The site on this GNAT family acetyltransferase from Bacillota posed a problem of mixed chemistry. Across its strands and neighbouring helices, leucines and tyrosines lay among glutamates and arginines, so a binder had to cover nonpolar surface while accommodating charges of both signs. The binder was a nanobody of 120 residues. All structures and binding effects described here came from computational prediction, not laboratory measurement.

Target sequence: MEVCVKLSAENIFTTHKLKDQEIYLCLIQTTEEQPEKEWLPAYHFHICLLDGRKIGECNLRVGHNDKTYLGGNIGYQIDENFRGHHYAAKACKLLFVLAREHELGYLIITCEPNNIASLRTCERLGGTLLEIADIPEISDMYQVGKRKVNIYRFVL

Starting nanobody: QVQLQESGGGLVQPGGSLRLSCAASGSLGGINGLGWYRQDPGKGRELVALIDKTNFIIYAGSVKGRFTISRDNAKNTVYLEMSSLKPEDTAVYYCNAIVKEPGGVYSDFWGQGTQVTVSS

The two are predicted to dock like this:
């Protein structure tokens, strides 16, 4: 069990620099740790084109526990009309910057084996596949129908 | 293809120690990581410990502090040192390898398993 850093006024990092040549991340909210649910503190973003159009969402959970091992530190979704431009990978690279500010050391991203787009994103980002894991029946992921995940580790 | 052979299982009293070994053979150049899993009857295999090619290590919470995974690259062998064994550690222990194949496809390989029994 590893205790995570609380997001507070003293340790929240600026997010206005999370931008590259095509996209930026717009901070929507932060959420606090809920230890009784094993929820870590998290940043939640819209992924936007430089002209302001929202093209997706992503998040970063700050810390490591059993939930981030199975569910990942990073989640993302690219709106269907904007897929095929590597925007997920670009968003993840920006989140890596934020994760380094928090000194996380490594990140986990998980995806179902049949999610080819996410598998390609993880490979493009240079992740190491740690395991092809069965999801325990007691996991919230199992309850929504997920059965297996590929678990990728990224060194920061 | 990778072949995995476990050894070192057996019967031990609570509080005792065992060392499991897993020797890997075959086409070893693509091994991305090696791990130990265990299985109770009627359930899926659960992770006990793994070590990847960069020596990054994960332990299940239930064994942290009591078990140690290590590897000997010269012998292509991964070890699980188990101490302070409890009856709930009784299971079949399996070795697993994650292999990155040419073309970027991953495969996993499993050993045949070795029984560990912790009882009075």
């Amino acid at each position: 069990m590893e205790v995570c850093v609380k997001l507070s006024a003293e340790n929240i990092f600026t997010t206005h620099k999370l931008k590259d040549q095509e996209i930026y991340l717009c901070l929507i909210q932060t959420t606090e740790e809920q230890p009784e649910k094993e929820w870590l503190p998290a940043y939640h973003f819209h992924i936007c084109l430089l002209d302001g159009r929202k093209i997706g969402e992503c998040n970063l959970r700050v810390g490591h526990n059993d939930k981030t091992y199975l569910g990942g530190n990073i989640g993302y979704q690219i709106d269907e009309n904007f897929r095929g431009h590597h925007y997920a990978a670009k968003a993840c690279k920006l989140l890596f910057v934020l994760a380094r500010e928090h000194e996380l050391g490594y990140l986990i991203i998980t995806c179902e084996p049949n999610n080819i787009a996410s598998l390609r994103t993880c490979e493009r980002l240079g992740g190491t596949l740690l395991e092809i894991a069965d999801i325990p029946e007691i996991s919230d992921m199992y309850q929504v129908g997920k059965r297996k995940v590929n678990i990728y580790r990224f060194v920061l | 293809q990778v072949q995995l052979q476990e050894s070192g299982g057996g019967l031990v009293q609570p509080g005792g120690s065992l060392r499991l070994s897993c020797a890997a053979s075959g086409s070893l150049g693509g091994i991305n990581g090696l791990g130990w899993y265990r299985q109770d009857p009627g359930k899926g295999r659960e992770l006990v410990a793994l070590i990847d090619k960069t020596n990054f290590i994960i332990y299940a919470g239930s064994v942290k502090g009591r078990f140690t995974i290590s590897r000997d690259n010269a012998k292509n062998t991964v070890y699980l040192e188990m101490s302070s064994l409890k009856p709930e550690d009784t299971a079949v222990y399996y070795c697993n390898a994650i292999v990155k194949e040419p073309g970027g496809v991953y495969s996993d390989f499993w050993g045949q398993g070795t029984q560990v029994t912790v009882s009075s």

Numbering ran sequentially along each chain, with no antibody scheme. In the starting model, the nanobody's CDR2 lay over target Leu130 and Arg153, CDR1 met the backbone of target Leu129, and CDR3 reached target Glu123 through Lys100 and Tyr106. Framework Tyr37 hydrogen-bonded to target Glu131. Each mutant was compared with the parent sequence, meaning the best design at that point. Residues below belong to the nanobody unless marked as the target's.

The first mutation, p.Asp108Gln in CDR3, improved predicted affinity for the target. Asp108 had only grazed target Ile132, whereas Gln108 rested against it. A longer, neutral side chain probably suited this hydrocarbon neighbour better than a short carboxylate. The mutant became the parent sequence.

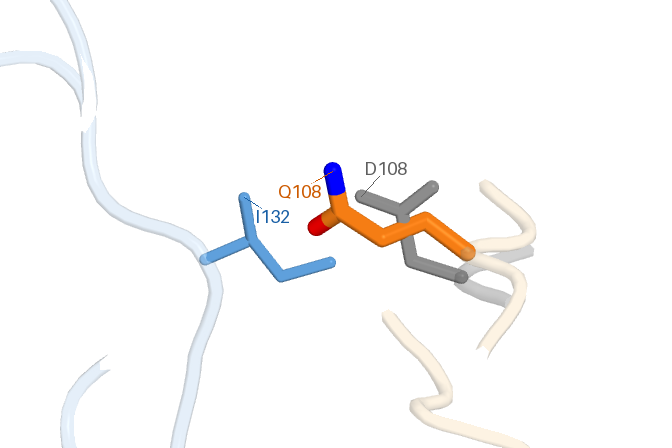
The p.Asp108Gln site beside target Ile132, with the old side chain gray, the new one orange and target residues blue. The close-ups each come from a single predicted structure, whose polar contacts are dashed; the text counts only contacts that most of the models share.

The CDR2 mutations p.Leu50Phe, p.Asp52Phe and p.Ile58Met were together expected to weaken the complex greatly. In the parent, Leu50 had touched target Leu130 and Glu131, Asp52 had lain against target Leu130 while forming a salt bridge with target Arg153, and Ile58 had met target Tyr69. The mutant could not be placed reliably. Added bulk and the lost charge were both plausible causes, and the parent stood.

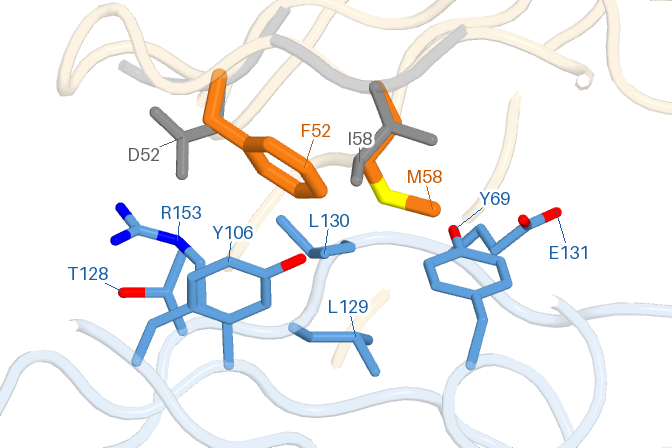
The p.Asp52Phe and p.Ile58Met sites overlaid on the parent pose, near target Tyr69, Leu130 and Arg153.

For p.Phe56Asp in CDR2, computed affinity fell far below that of the parent sequence. The ring had covered target Tyr106, Leu130 and Arg153, and without it no dependable binding mode emerged. Although aspartate could in principle pair with the arginine, this patch seemed to need a broad nonpolar face. Phe56 stayed.

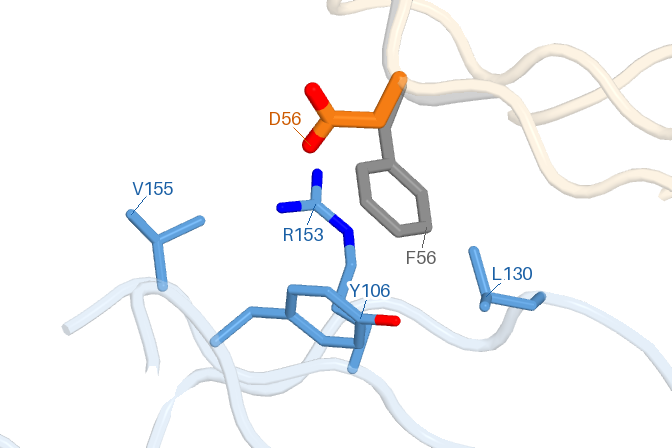
The p.Phe56Asp site overlaid on the parent pose, with target Tyr106, Leu130, Arg153 and Val155.

The mutant combining p.Thr54Asp and p.Ile58Leu in CDR2 with p.Ile98Val in CDR3 was predicted to destabilize binding. Position 54 exchanged a hydrogen bond to target Arg153 for a salt bridge, and Leu58 still met target Tyr69. Val98 touched target Leu129 where isoleucine had touched target Glu131, and Leu50 also lost that glutamate. Thinner packing there may have been costly, but the individual effects could not be separated. The set was dropped.

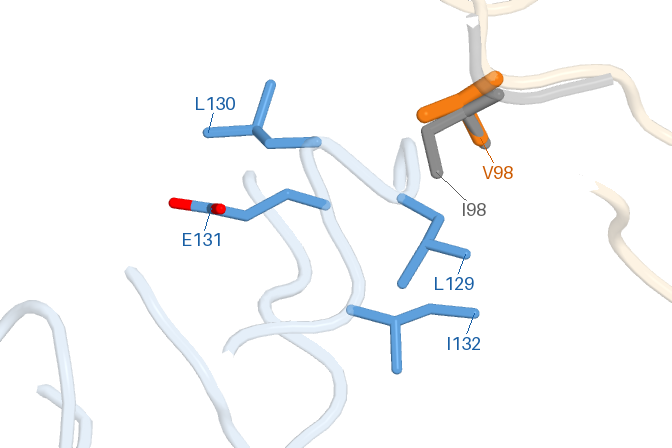
The p.Ile98Val site beside the target stretch from Leu129 to Ile132.

In CDR3, p.Tyr106Arg sharply weakened predicted affinity. The nanobody's tyrosine had hydrogen-bonded to target Glu123 and leaned on target Leu129, and the arginine mutant had no trustworthy placement. A flexible cation apparently could not stand in for a rigid ring tipped with a hydroxyl, even beside an acid. The parent was retained.

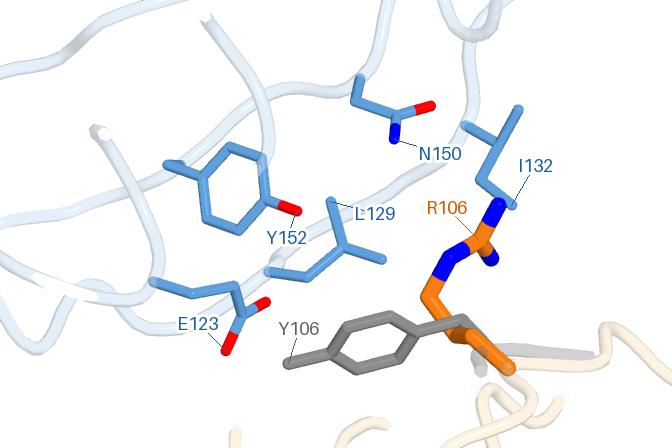
The p.Tyr106Arg site overlaid on the parent pose, near target Glu123, Leu129 and Tyr152.

Combining p.Asn32Leu in CDR1 with p.Leu50Ala and p.Thr54Trp in CDR2 was expected to give a much weaker complex. The model found no convincing arrangement. Leucine could not reproduce the side-chain hydrogen bonding of Asn32, which had engaged the backbone of target Leu129. Alanine offered less cover for target Leu130 and Glu131, and tryptophan replaced a small polar partner of target Arg153. Any of these could have contributed, and none was kept.

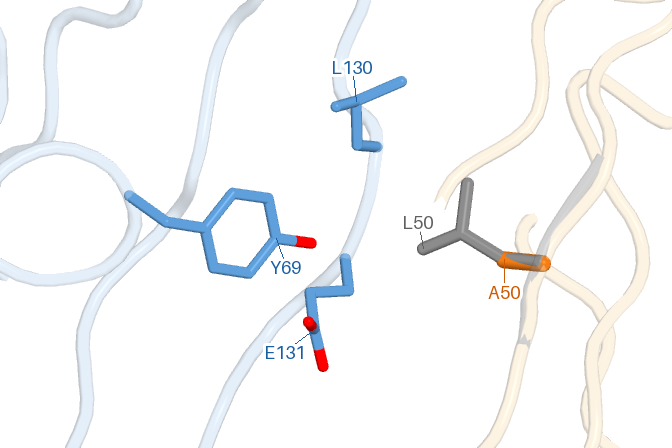
The p.Leu50Ala site overlaid on the parent pose, with target Tyr69, Leu130 and Glu131.

With p.Asp52Tyr, p.Phe56Met and p.Ile58Val, all in CDR2, modelled affinity declined steeply from the parent sequence. The binding geometry was left unresolved. The mutant gave up both an acid and a ring beside target Arg153 and Leu130, and shortened the side chain facing target Tyr69. No single cause could be assigned, and the parent carried on.

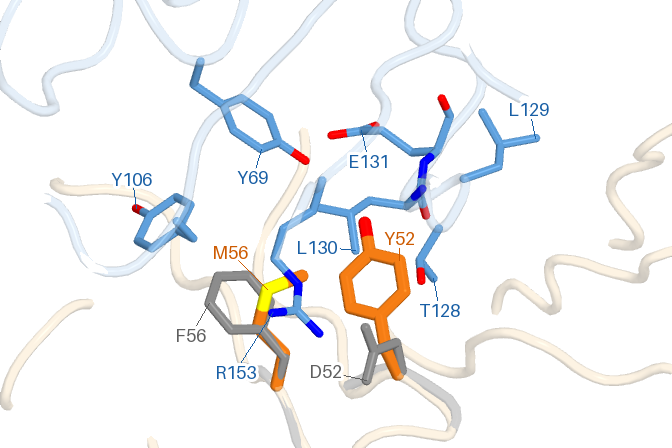
The p.Phe56Met and p.Asp52Tyr sites overlaid on the parent pose, near target Tyr106, Leu130 and Arg153.

On its own, p.Asp52Gln was predicted to be strongly destabilizing. The nanobody adopted a different pose, in which Gln52 touched target Gln29 and hydrogen-bonded to target Thr30, including its backbone. These contacts replaced those with target Leu130 and Arg153, suggesting that the aspartate's salt bridge had helped to fix the original orientation. Asp52 remained.

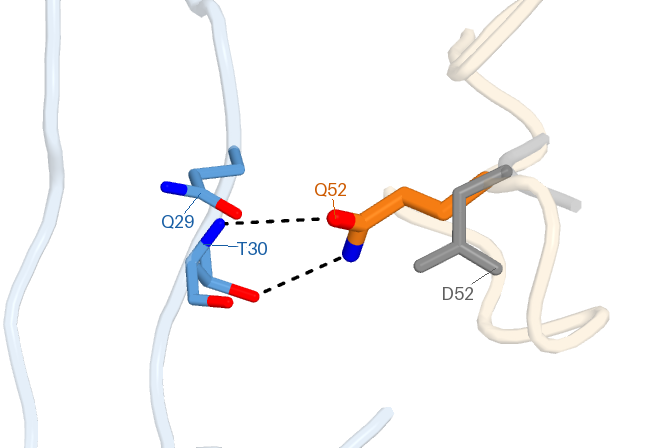
The p.Asp52Gln site with the parent overlaid on the mutant pose, beside target Gln29 and Thr30.

The single mutation p.Leu50Tyr greatly lowered predicted affinity. Leucine had fitted against target Leu130 and Glu131, but the tyrosine mutant could not be positioned with any certainty. A long, rigid phenol was perhaps too large for that space. It was not adopted.

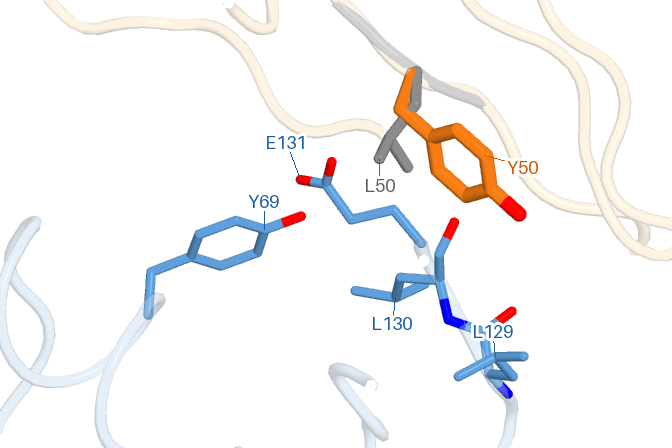
The p.Leu50Tyr site overlaid on the parent pose, near target Tyr69, Leu130 and Glu131.

The mutation p.Asn32Asp was expected to weaken the complex severely. The hydrogen bond to the backbone of target Leu129 gave way to an uncertain pose. The two side chains have nearly the same shape, so the likely cause was the new negative charge or the loss of a hydrogen-bond donor. The parent was unchanged.

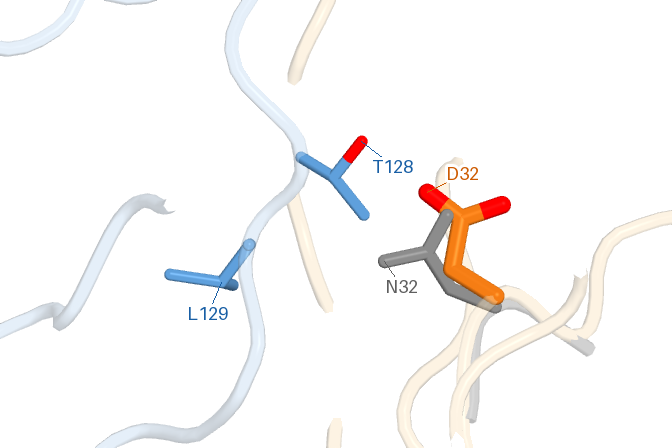
The p.Asn32Asp site next to target Thr128 and Leu129.

For p.Phe56Leu, p.Ile98Leu and p.Tyr106Arg together, computed affinity lay far beneath that of the parent sequence. No reliable complex was obtained. The rings facing target Leu130 and Leu129 were both gone, and the side chain beside target Glu131 was reshaped. Since p.Tyr106Arg alone had already caused a large drop, little could be learned about either leucine. All were discarded.

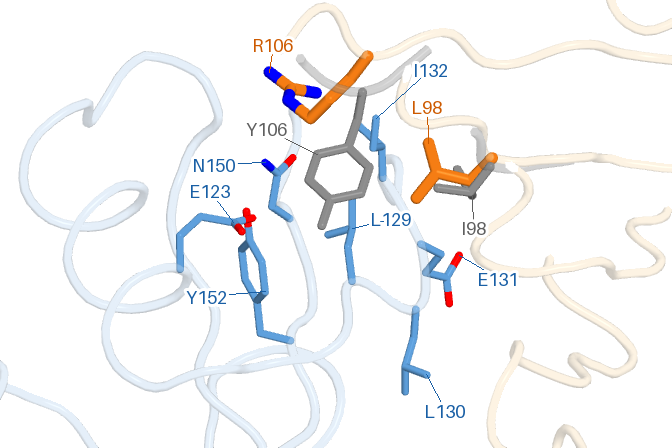
The p.Tyr106Arg and p.Ile98Leu sites overlaid on the parent pose, near target Glu123, Leu129 and Glu131.

The mutant carrying p.Asn32Gln, p.Asp52Glu and p.Ile98Val was predicted to destabilize binding heavily. Each mutation preserved the chemical class, yet the model settled on no clear pose. Longer side chains may have misplaced the polar groups that had met the target's Leu129 backbone and Arg153, though the shortening beside target Glu131 could also have mattered. The parent stayed in place.

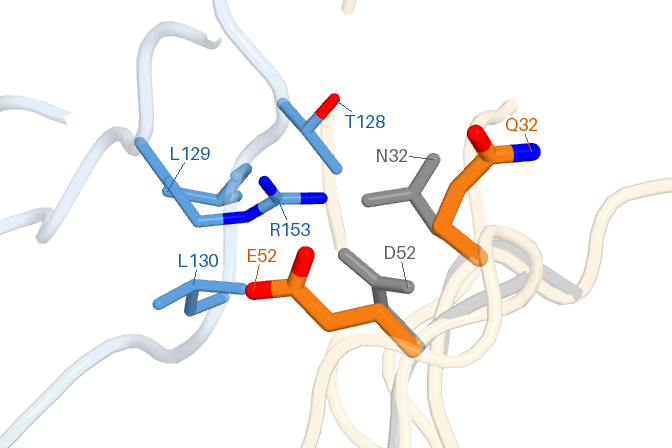
The p.Asp52Glu and p.Asn32Gln sites overlaid on the parent pose, with target Thr128, Leu129, Leu130 and Arg153.

Tested alone, p.Leu50Phe weakened predicted affinity. Phe50 kept target Leu130 but traded target Glu131 for Thr128, and the pose shifted. Tyr37 moved its hydrogen bond from target Glu131 to the backbone of target Leu130, while Phe56 gained target Val155 and Ile58 gained target Arg153. Asn32 lost its backbone hydrogen bond, and framework Leu47 left target Tyr69. The ring seemingly fitted only by displacing its neighbours, so Leu50 was kept.

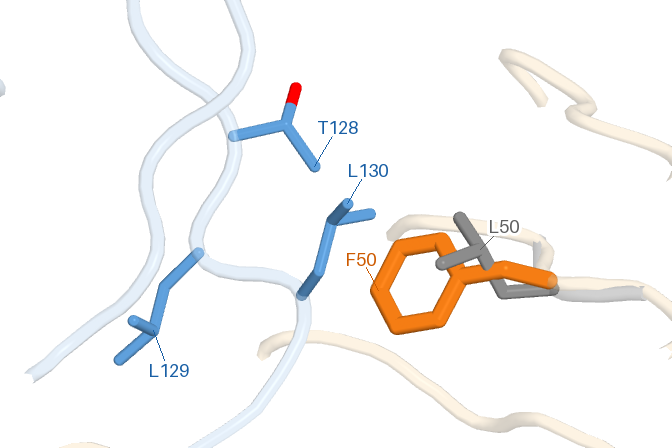
The p.Leu50Phe site with the parent overlaid on the mutant pose, beside target Thr128, Leu129 and Leu130.

Introducing p.Asn32Thr and p.Gly33Ala in CDR1 with p.Gly104Ile in CDR3 was expected to strengthen the complex. Thr32, small and neutral, preserved the hydrogen bond to the backbone of target Leu129. Neither glycine had made a lasting contact, but Ala33 now touched target Leu130, and Ile104 lay against Arg120 and Glu123 on a target helix. The nanobody's Tyr106 also gained packing against target Glu123, while Leu47 lost target Tyr69. Filling unused space probably helped, although no single mutation could be credited. This mutant became the parent sequence.

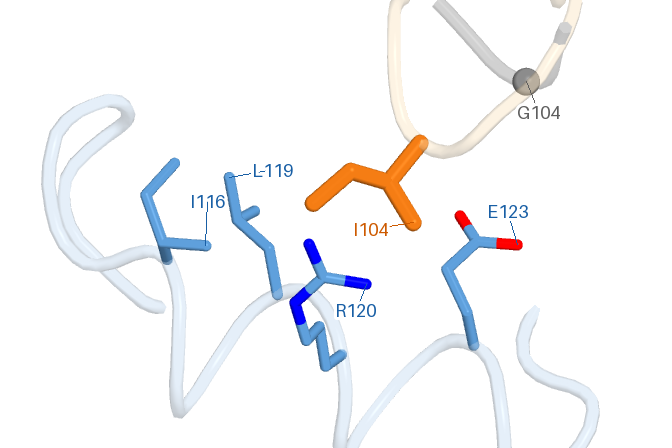
The p.Gly104Ile site facing target Ile116, Leu119, Arg120 and Glu123.

With p.Thr54Asp alone, computed affinity rose above that of the parent sequence. The hydrogen bond to target Arg153 became a salt bridge, placing another acid beside it along with Asp52. That pairing apparently outweighed the lost contact between Ile98 and target Glu131. The earlier decline in a mutant containing Asp54 may therefore have come from its companion mutations or its different parent. Asp54 was carried forward.

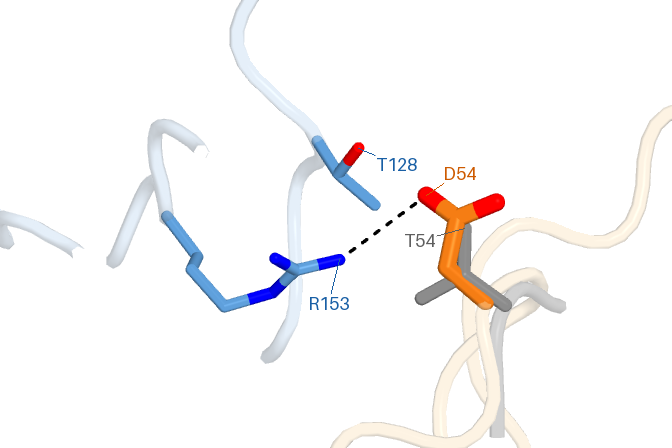
The p.Thr54Asp site with target Thr128 and Arg153.

The mutation p.Asp52Thr was predicted to be destabilizing. Aspartate had touched target Thr128 and Leu130 and paired with target Arg153, whereas threonine merely brushed the leucine. Thr32 lost its backbone hydrogen bond, Ala33 lost target Leu130 and Lys53 lost target Thr128, although Ile98 regained target Glu131. Asp52 thus appeared to seat the surrounding loops even with Asp54 present, and it was retained.

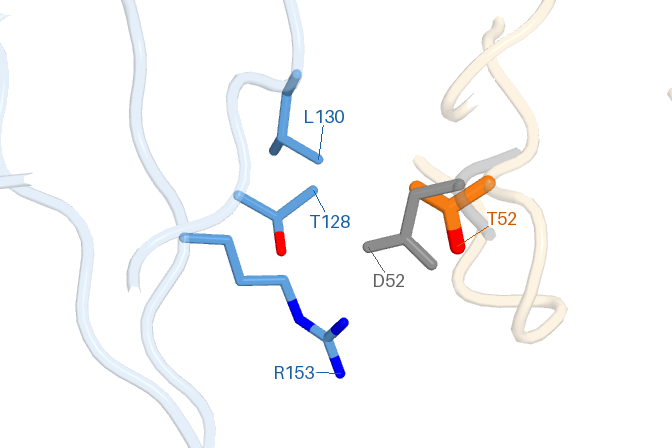
The p.Asp52Thr site with target Thr128, Leu130 and Arg153.

Together, p.Lys53Tyr and p.Ile58Leu in CDR2 and p.Tyr106Arg in CDR3 greatly weakened predicted affinity. Tyr53 gave up the lysine's contact with target Thr128, while Leu58 still met target Tyr69. Arg106 formed a salt bridge with target Glu123 and stayed against target Leu129. Ile104 lost target Glu123, and Ile98 regained target Glu131. These contacts did not readily explain so large a drop, though it agreed with the earlier result for arginine at 106. The mutant was set aside.

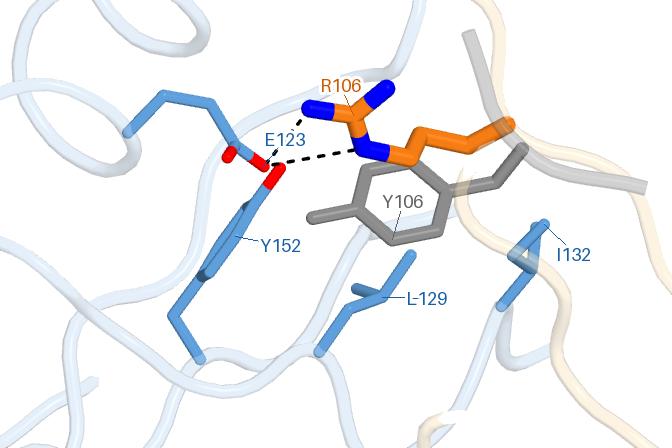
The p.Tyr106Arg site with target Glu123, Leu129, Ile132 and Tyr152.

The best design overall carried p.Asn32Thr, p.Gly33Ala, p.Thr54Asp, p.Gly104Ile and p.Asp108Gln. It was predicted to bind far better than the starting nanobody, with a confidently modelled interface.

Final nanobody: QVQLQESGGGLVQPGGSLRLSCAASGSLGGITALGWYRQDPGKGRELVALIDKDNFIIYAGSVKGRFTISRDNAKNTVYLEMSSLKPEDTAVYYCNAIVKEPGIVYSQFWGQGTQVTVSS

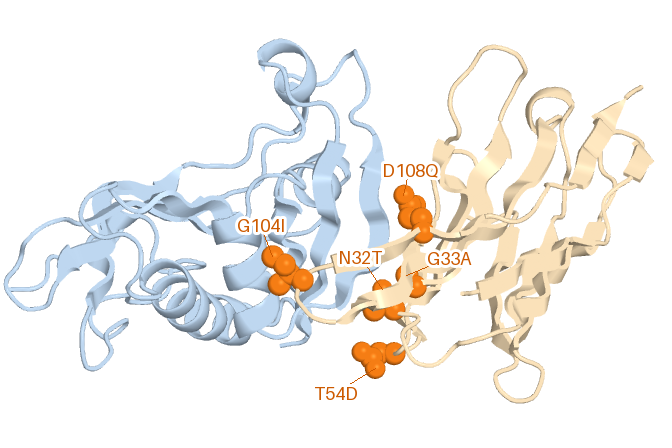
The whole final complex, with the target pale blue, the nanobody pale orange and side chains differing from the start as orange spheres.

The predictions favored a binder built around target Leu129, Leu130 and Arg153. In CDR2, this meant aspartates at 52 and 54 to pair with the arginine, a phenylalanine at 56 over the adjoining nonpolar patch, and a leucine at 50 against target Leu130. Lys53 and Ile58 held the edges at target Thr128 and Tyr69, though neither was varied alone. In CDR1, the favored pair was a neutral hydrogen-bonding residue at 32 and a small alanine at 33, while framework Tyr37 engaged target Glu131. In CDR3, Lys100 and Tyr106 served target Glu123, Ile104 covered the helix, and Ile98 and neutral Gln108 met target Ile132.

The predictions disfavored rings at 50, replacing Asp52, an acid at 32 or 56, and arginine at 106. The modelled gains came with the established contacts largely intact, as side chains were added or adjusted around them.